Designing a nanobody against cytidine deaminase

How does a protein grip a surface that is both acidic and greasy? At this site on cytidine deaminase, a helix mixes aspartate and glutamate with leucine, and a strand runs beside it. Carboxylates give up their water reluctantly unless offered polar partners, while hydrocarbon side chains favor close, dry packing. A binder has to serve both within a small area.

The target sequence is: MATTDLIELAIETSKQAYVPYSHFPVGAVLVAKDGNIYTGVNIENASYPLTNCGERTAIFKAVSEGQREFSELIVYGQTEKPISPCGACRQVMVEFFEQDLKVTLVAKDKSTVEMTVGELLPYSFTDLN

The starting nanobody is: QVQLQESGGGLVQAGGSLRLSCAASGTDFIVPLMGWYRQAPGKEREFVATIFNRGDTNYADSVKGRFTISRDNAKNTVYLQMNSLKPEDTAVYYCAVLILFRNPAGTYRRYWGQGTQVTVSS

A model of the two together, with the target as the first chain:
Amino acid sequence: MATTDLIELAIETSKQAYVPYSHFPVGAVLVAKDGNIYTGVNIENASYPLTNCGERTAIFKAVSEGQREFSELIVYGQTEKPISPCGACRQVMVEFFEQDLKVTLVAKDKSTVEMTVGELLPYSFTDLN
Amino acid sequence: QVQLQESGGGLVQAGGSLRLSCAASGTDFIVPLMGWYRQAPGKEREFVATIFNRGDTNYADSVKGRFTISRDNAKNTVYLQMNSLKPEDTAVYYCAVLILFRNPAGTYRRYWGQGTQVTVSS
Repeated sequence: MATTDLIELAIETSKQAYVPYSHFPVGAVLVAKDGNIYTGVNIENASYPLTNCGERTAIFKAVSEGQREFSELIVYGQTEKPISPCGACRQVMVEFFEQDLKVTLVAKDKSTVEMTVGELLPYSFTDLN
Repeated sequence: QVQLQESGGGLVQAGGSLRLSCAASGTDFIVPLMGWYRQAPGKEREFVATIFNRGDTNYADSVKGRFTISRDNAKNTVYLQMNSLKPEDTAVYYCAVLILFRNPAGTYRRYWGQGTQVTVSS
């Protein structure tokens, strides 16, 4: 369940994005099961493969503080349809999130699509044996 | 430690007015976003209104033009002026605040008030 205040936080958060190359800000809000809320923005690099997306910024911030259990993720971008996470971000979600964790994807007009992590990356690569 | 104090609920005739308030107290935090949600019996909690500390507001369509959200940043207090009340506005109203703690920096938490009953009789 993505409440309006978390969507508004994701939008406000996106204003802090470092996007000198794409000019495409993304804001992410990650809620841990203990109630702590982590924000992230995309942080671009001139060597574009070193760019870190907003979702991963929020996830790595939370994980670096010891969080391992999460309840929802909200992702905002100024897109006509609800934003679509890149494949790298979907793989990072699968590493840290339960398959049924709800991801709310928010468009510039605040319309949303809600998907689970499992829907975002079906038949994912999770086992190296 | 964060504390929320809600007040202003009650029983009112249709067409009447009520003013809710919710004060957030504690140390070493800011309150970037405050708002109101409501829950009628047997229904899910629904959004009513939010206000950023800089004054930007957002309203549910069902209350636009009848309800006004405002805040006093010096007191960390949010208000909901509810005019032209209808029986369908009957619900428990919850203050919700989003707090940004200085320690650790950049960590947010959401706090809910205890709820205040608003009853609008026809």

Nothing here is measured in a laboratory; all structures and binding effects are computational predictions. Residues are numbered sequentially along each chain, not by an antibody scheme. Every swap is made in the binder and judged against the working design, the best one so far.

1. Should F52Y be a priority when choosing binders to make? Prediction: no, binding falls sharply. The binder's Phe52, in CDR2, rests against Glu8 and Glu12 on the target helix. Tyrosine keeps both contacts and adds a hydrogen bond to the backbone of Glu8, so the contacts alone do not explain the loss. Perhaps partly burying the hydroxyl costs more than that bond repays.

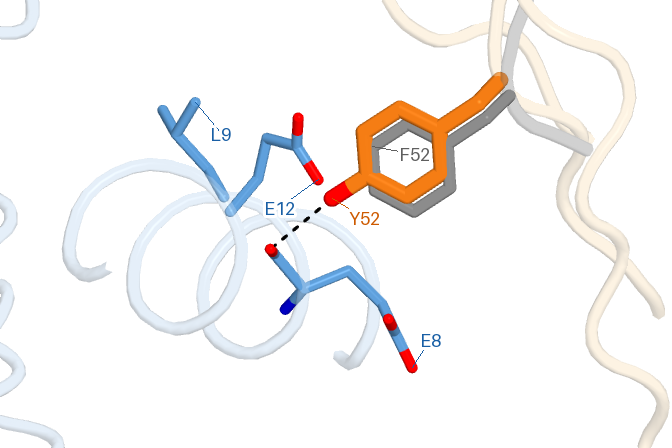
F52Y is shown with the old side chain in gray, the new one in orange, and target Glu8, Leu9 and Glu12 in blue. Throughout, dashed lines are the polar contacts of just the one model drawn; the text counts only contacts that most of the models share.

2. Does L98Y improve, impair or maintain binding? Prediction: it likely impairs it severely. The binder's Leu98, in CDR3, packs against target Leu9, a natural pairing of hydrocarbon side chains. With tyrosine, no reliable bound arrangement emerges. A longer, rigid ring with a polar tip may fit this spot poorly.

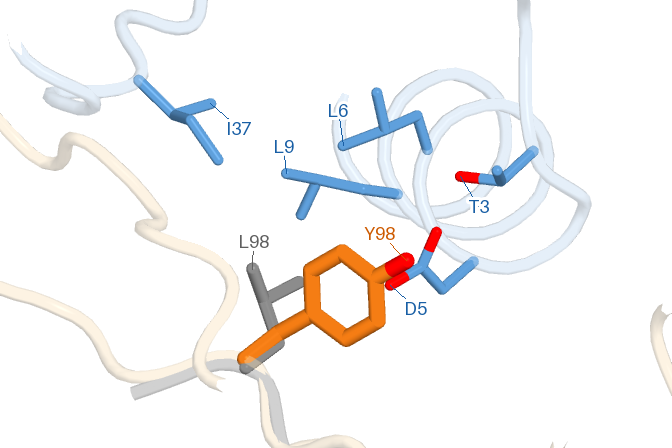
L98Y is laid onto the earlier design's pose, beside target Asp5, Leu6, Leu9 and Ile37.

3. Where does R110K land relative to the working design? Prediction: far below it. The binder's Arg110, in CDR3, hydrogen-bonds to target Thr3, forms a salt bridge with Asp5 and leans on Leu6. Lysine preserves the charge, yet the variant cannot be placed on the target with confidence. Arginine's broad, flat guanidinium group probably serves several neighbors in a way that one amine cannot.

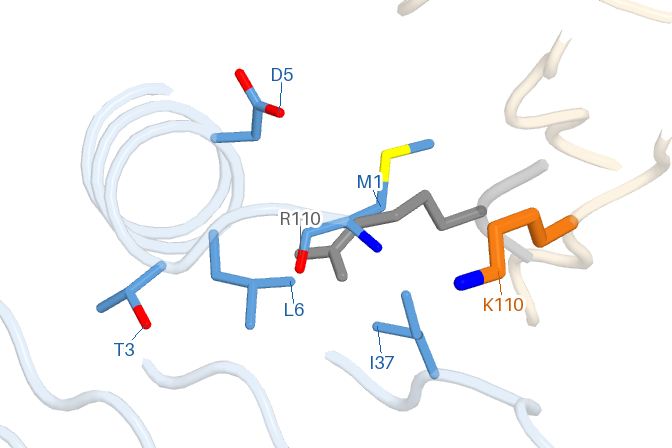
R110K is shown near target Thr3, Asp5, Leu6 and Ile37.

4. What happens to binding when the nanobody carries N58I? Prediction: it probably deteriorates. The binder's Asn58, in CDR2, hydrogen-bonds to target Glu8. Isoleucine packs against Glu8 and Leu9 instead, and the nanobody sits differently on the target. The new packing seems a poor trade for the polar partner that the glutamate loses.

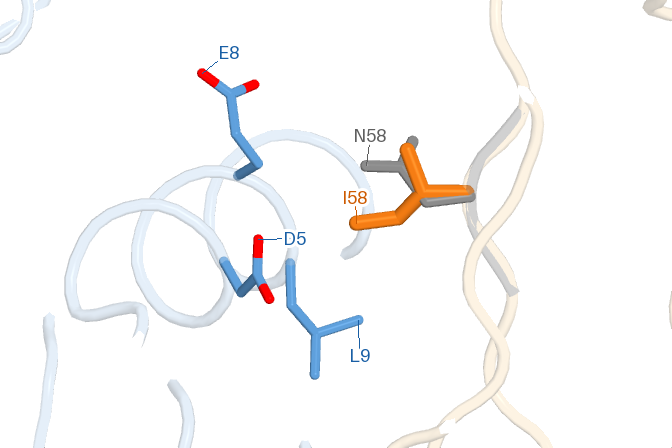
N58I is shown with the old binder laid onto the new pose, near target Asp5, Glu8 and Leu9.

5. Would T107N/Y108T compromise the hold on the target? Prediction: yes, and badly. In the binder's CDR3, Thr107 touches target Asn36, while Tyr108 covers Leu9, Ile37 and Thr39 and makes a backbone-to-backbone hydrogen bond with Ile37. The variant has no dependable docking position. Losing a ring that spans helix and strand is a plausible cause, but the two swaps cannot be judged separately.

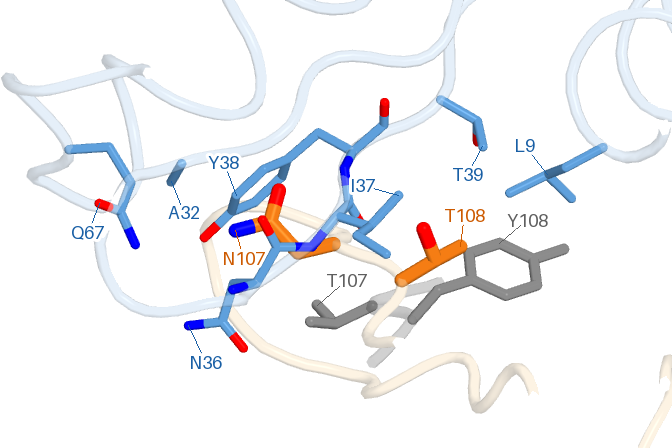
T107N/Y108T is laid onto the earlier design's pose, near target Leu9, Asn36, Ile37, Tyr38 and Thr39.

6. Should T107K/R110H be avoided? Prediction: yes, binding drops steeply. The swaps replace the binder's contact with target Asn36 and its arginine anchor on Thr3, Asp5 and Leu6, and the modelled complex becomes uncertain. Histidine is shorter than arginine and mostly uncharged, so it is unlikely to sustain the salt bridge, though the new Lys107 may share the blame.

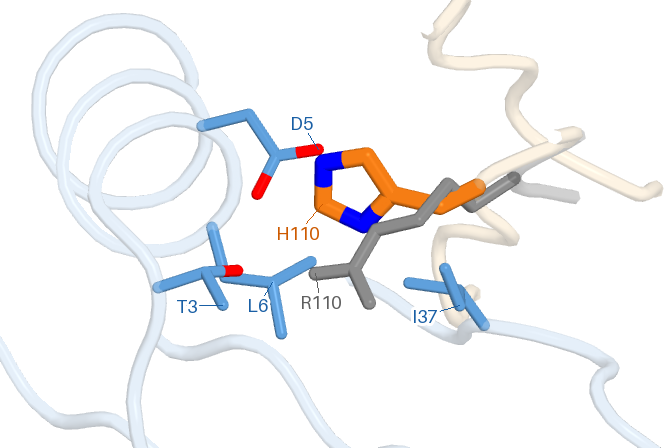
R110H is laid onto the earlier design's pose, beside target Thr3, Asp5, Leu6 and Ile37.

7. Does N58D deserve priority among the binders to make? Prediction: no, binding falls. The binder's Asn58 hydrogen-bonds to target Glu8, whereas aspartate sets a negative charge next to it. A new salt bridge to the target's Lys110 apparently fails to compensate. Together with isoleucine, this suggests that position 58 should donate a hydrogen bond to the glutamate.

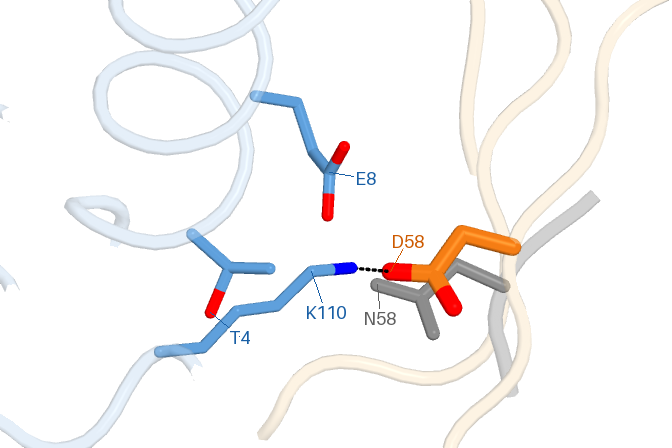
N58D is shown among target Thr4, Glu8 and Lys110.

8. Will L33Y/R54H improve, impair or maintain binding? Prediction: it likely impairs it. The binder's Leu33, in CDR1, packs on target Asp5; tyrosine keeps that contact, bonds to the Asp5 backbone and reaches Glu8. In CDR2, histidine avoids the like-charge encounter between Arg54 and target Lys15, but reduces the salt bridge with Glu12 to a hydrogen bond. The lost charge pair may outweigh the gains, although neither swap is tested alone.

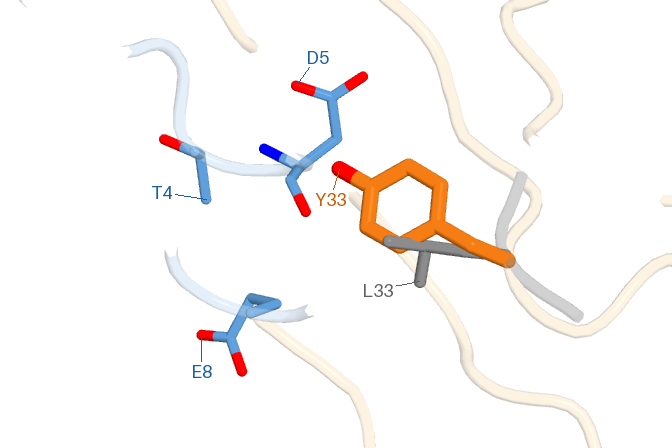
L33Y is shown beside target Thr4, Asp5 and Glu8.

9. How does Y108W rank against the working design? Prediction: above it. Like tyrosine, the binder's Trp108 covers target Leu9, Ile37 and Thr39 and keeps the backbone bond to Ile37. Elsewhere, the binder's Tyr37 gains packing on Asp5 and its Leu98 on Leu6. The larger ring may settle the nanobody more snugly in this setting. Y108W joins the working design.

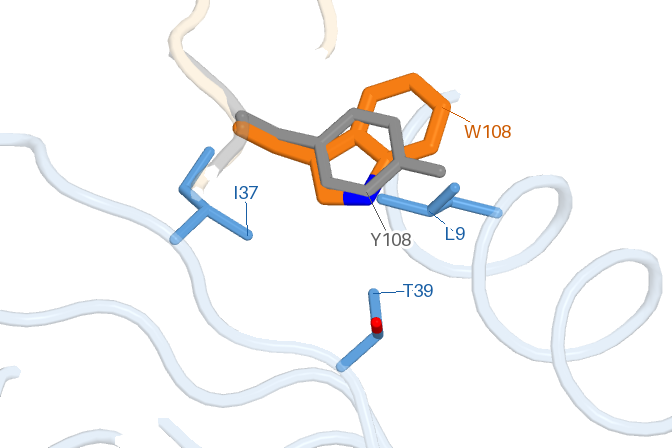
Y108W is shown against target Leu9, Ile37 and Thr39.

10. What does L98Y do to binding with Trp108 in place? Prediction: binding probably deteriorates greatly. The binder's Leu98 now touches target Asp5, Leu6 and Leu9, and tyrosine once more leaves no credible complex. The change at position 108 does not seem to make room for a ring here.

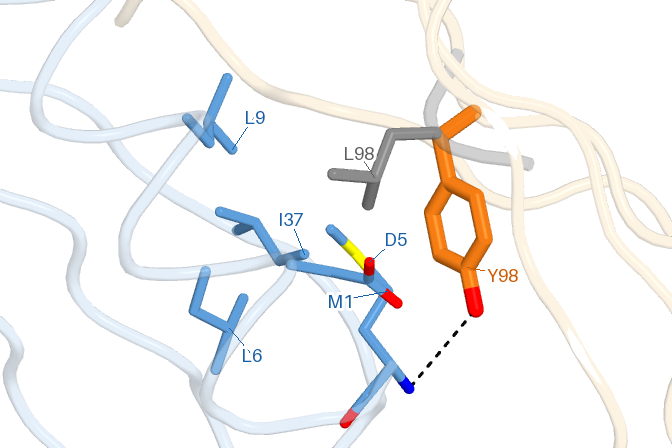
L98Y is shown near target Asp5, Leu6, Leu9 and Ile37.

11. Is L33I likely to compromise the nanobody's hold? Prediction: yes, the hold loosens. The binder's Leu33 lies against target Asp5, but isoleucine touches Leu9 instead, and the binder's Leu98 loses its own contact with Leu9. The isomers are similarly greasy, so shape is the likely cause: branching nearer the backbone may disturb the neighboring packing.

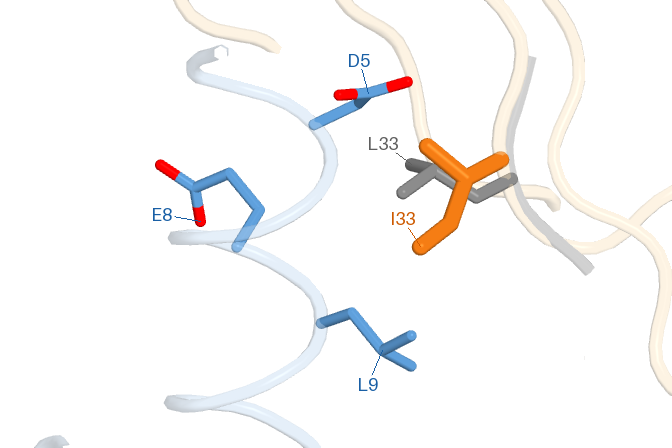
L33I is shown beside target Asp5, Glu8 and Leu9.

12. Is A96L a swap to avoid? Prediction: no, it boosts binding. The binder's Ala96, at the base of CDR3, has no lasting contact with the target, whereas leucine reaches Asp5. The binder's Tyr37 gains packing on Thr3 and a bond to the Thr4 backbone, and its Thr50 bonds to Glu8. Meanwhile, Tyr37 and Leu98 stop packing on Asp5, and Leu98 leaves Leu6. Leucine plausibly fills a gap and eases its neighbors into better positions. A96L is carried forward alongside Y108W.

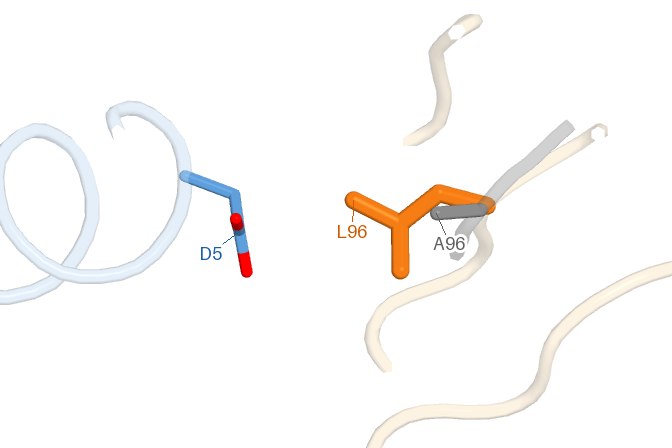
A96L is shown next to target Asp5.

13. Should F52V/L98Y be high on the list to make? Prediction: no, binding falls a long way. The binder's Val52 keeps target Glu12 but loses Glu8. Tyr98 does find a place this time, bonding to Asp5 and packing on Leu6 and Ile37 as well as Leu9. Among other shifts, the binder's Asp56 gains a salt bridge to Lys15 and its Thr50 loses the bond to Glu8. The added contacts may come at the price of overall fit, and either swap could be responsible.

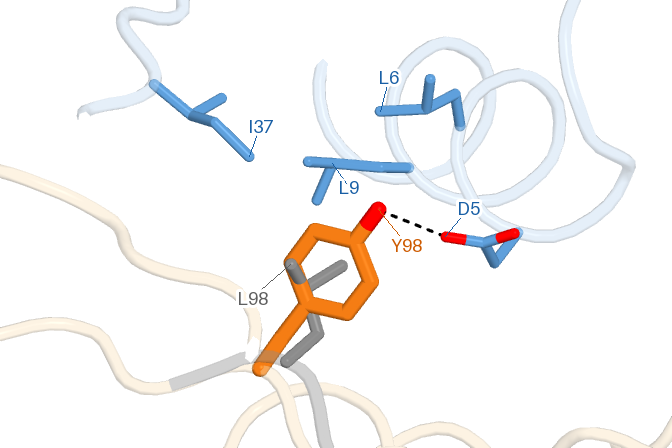
L98Y is shown among target Asp5, Leu6, Leu9 and Ile37.

14. Does I99V/W108Y improve binding, impair it or leave it level? Prediction: it likely improves it. Neither isoleucine nor valine at the binder's CDR3 position 99 touches the target steadily, and the restored Tyr108 makes the same contacts as tryptophan with target Leu9, Ile37 and Thr39. The contacts leave the gain unexplained. Valine might help the loop settle, or tyrosine might suit a binder that now has Leu96. Both swaps enter the working design.

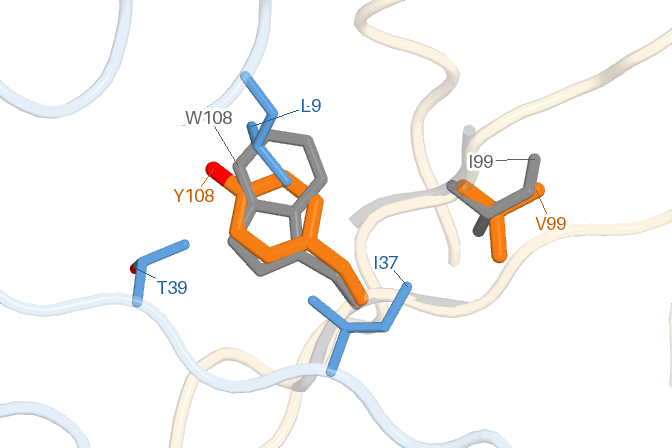
I99V/W108Y is shown with target Leu9, Ile37 and Thr39.

15. Where does F52Y land relative to this working design? Prediction: far below it. The binder's Tyr52 again bonds to the backbone of target Glu8 and packs on that residue, but it loses the contact Phe52 has with Glu12. The binder's Ala105 also parts from target Glu65. Two large losses in different backgrounds suggest that the hydroxyl itself is unwelcome.

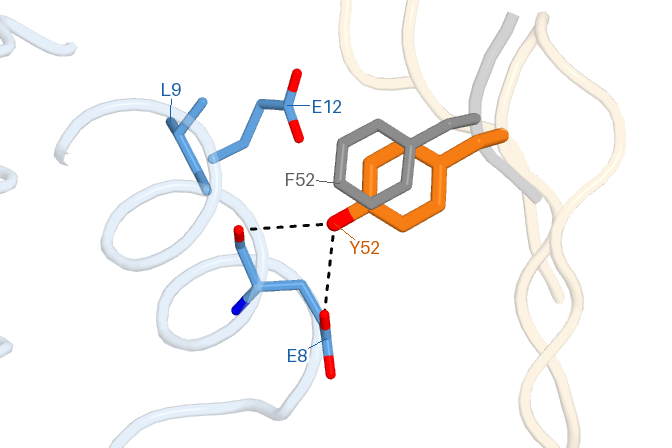
F52Y is shown beside target Glu8, Leu9 and Glu12.

The best design overall is design 14, which differs from the start only by A96L/I99V. It is predicted to bind far better than the starting nanobody, with a confidently modelled interface.

Its sequence is: QVQLQESGGGLVQAGGSLRLSCAASGTDFIVPLMGWYRQAPGKEREFVATIFNRGDTNYADSVKGRFTISRDNAKNTVYLQMNSLKPEDTAVYYCLVLVLFRNPAGTYRRYWGQGTQVTVSS

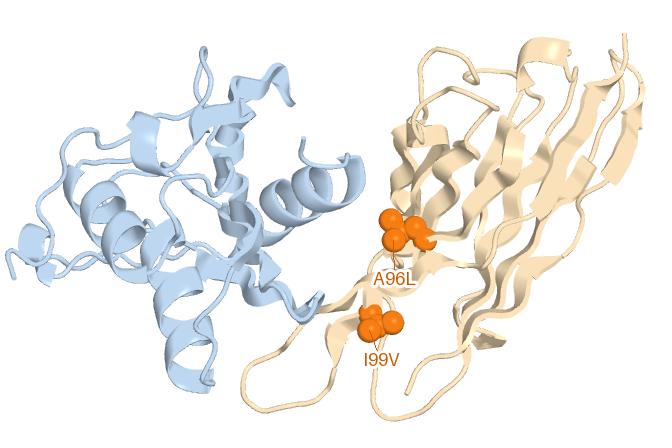
The whole final complex is shown with the target in pale blue, the binder in pale orange, and the side chains that differ from the start as orange spheres.

So what does this target want? For its acidic helix, the predictions favor well-placed polar partners: binder Arg110 and Tyr37 for Asp5, Asn58 and Thr50 for Glu8, and Arg54 for Glu12. Around these they favor fitted nonpolar side chains, with binder Leu33 and Leu96 against Asp5, Leu98 against Leu9, and Phe52 across the two glutamates. For the strand, they favor a large aromatic at binder position 108, either tyrosine or tryptophan, with its backbone bonded to target Ile37. Binder Val99 belongs to the best combination, though its own contribution is unknown.

The predictions argue against tyrosine at binder positions 52 and 98, lysine at 110, isoleucine at 33, and an acidic or purely greasy side chain at 58. They favor filling unused space while preserving the existing polar anchors, since even a conservative swap or an extra hydrogen bond can come with a large predicted loss.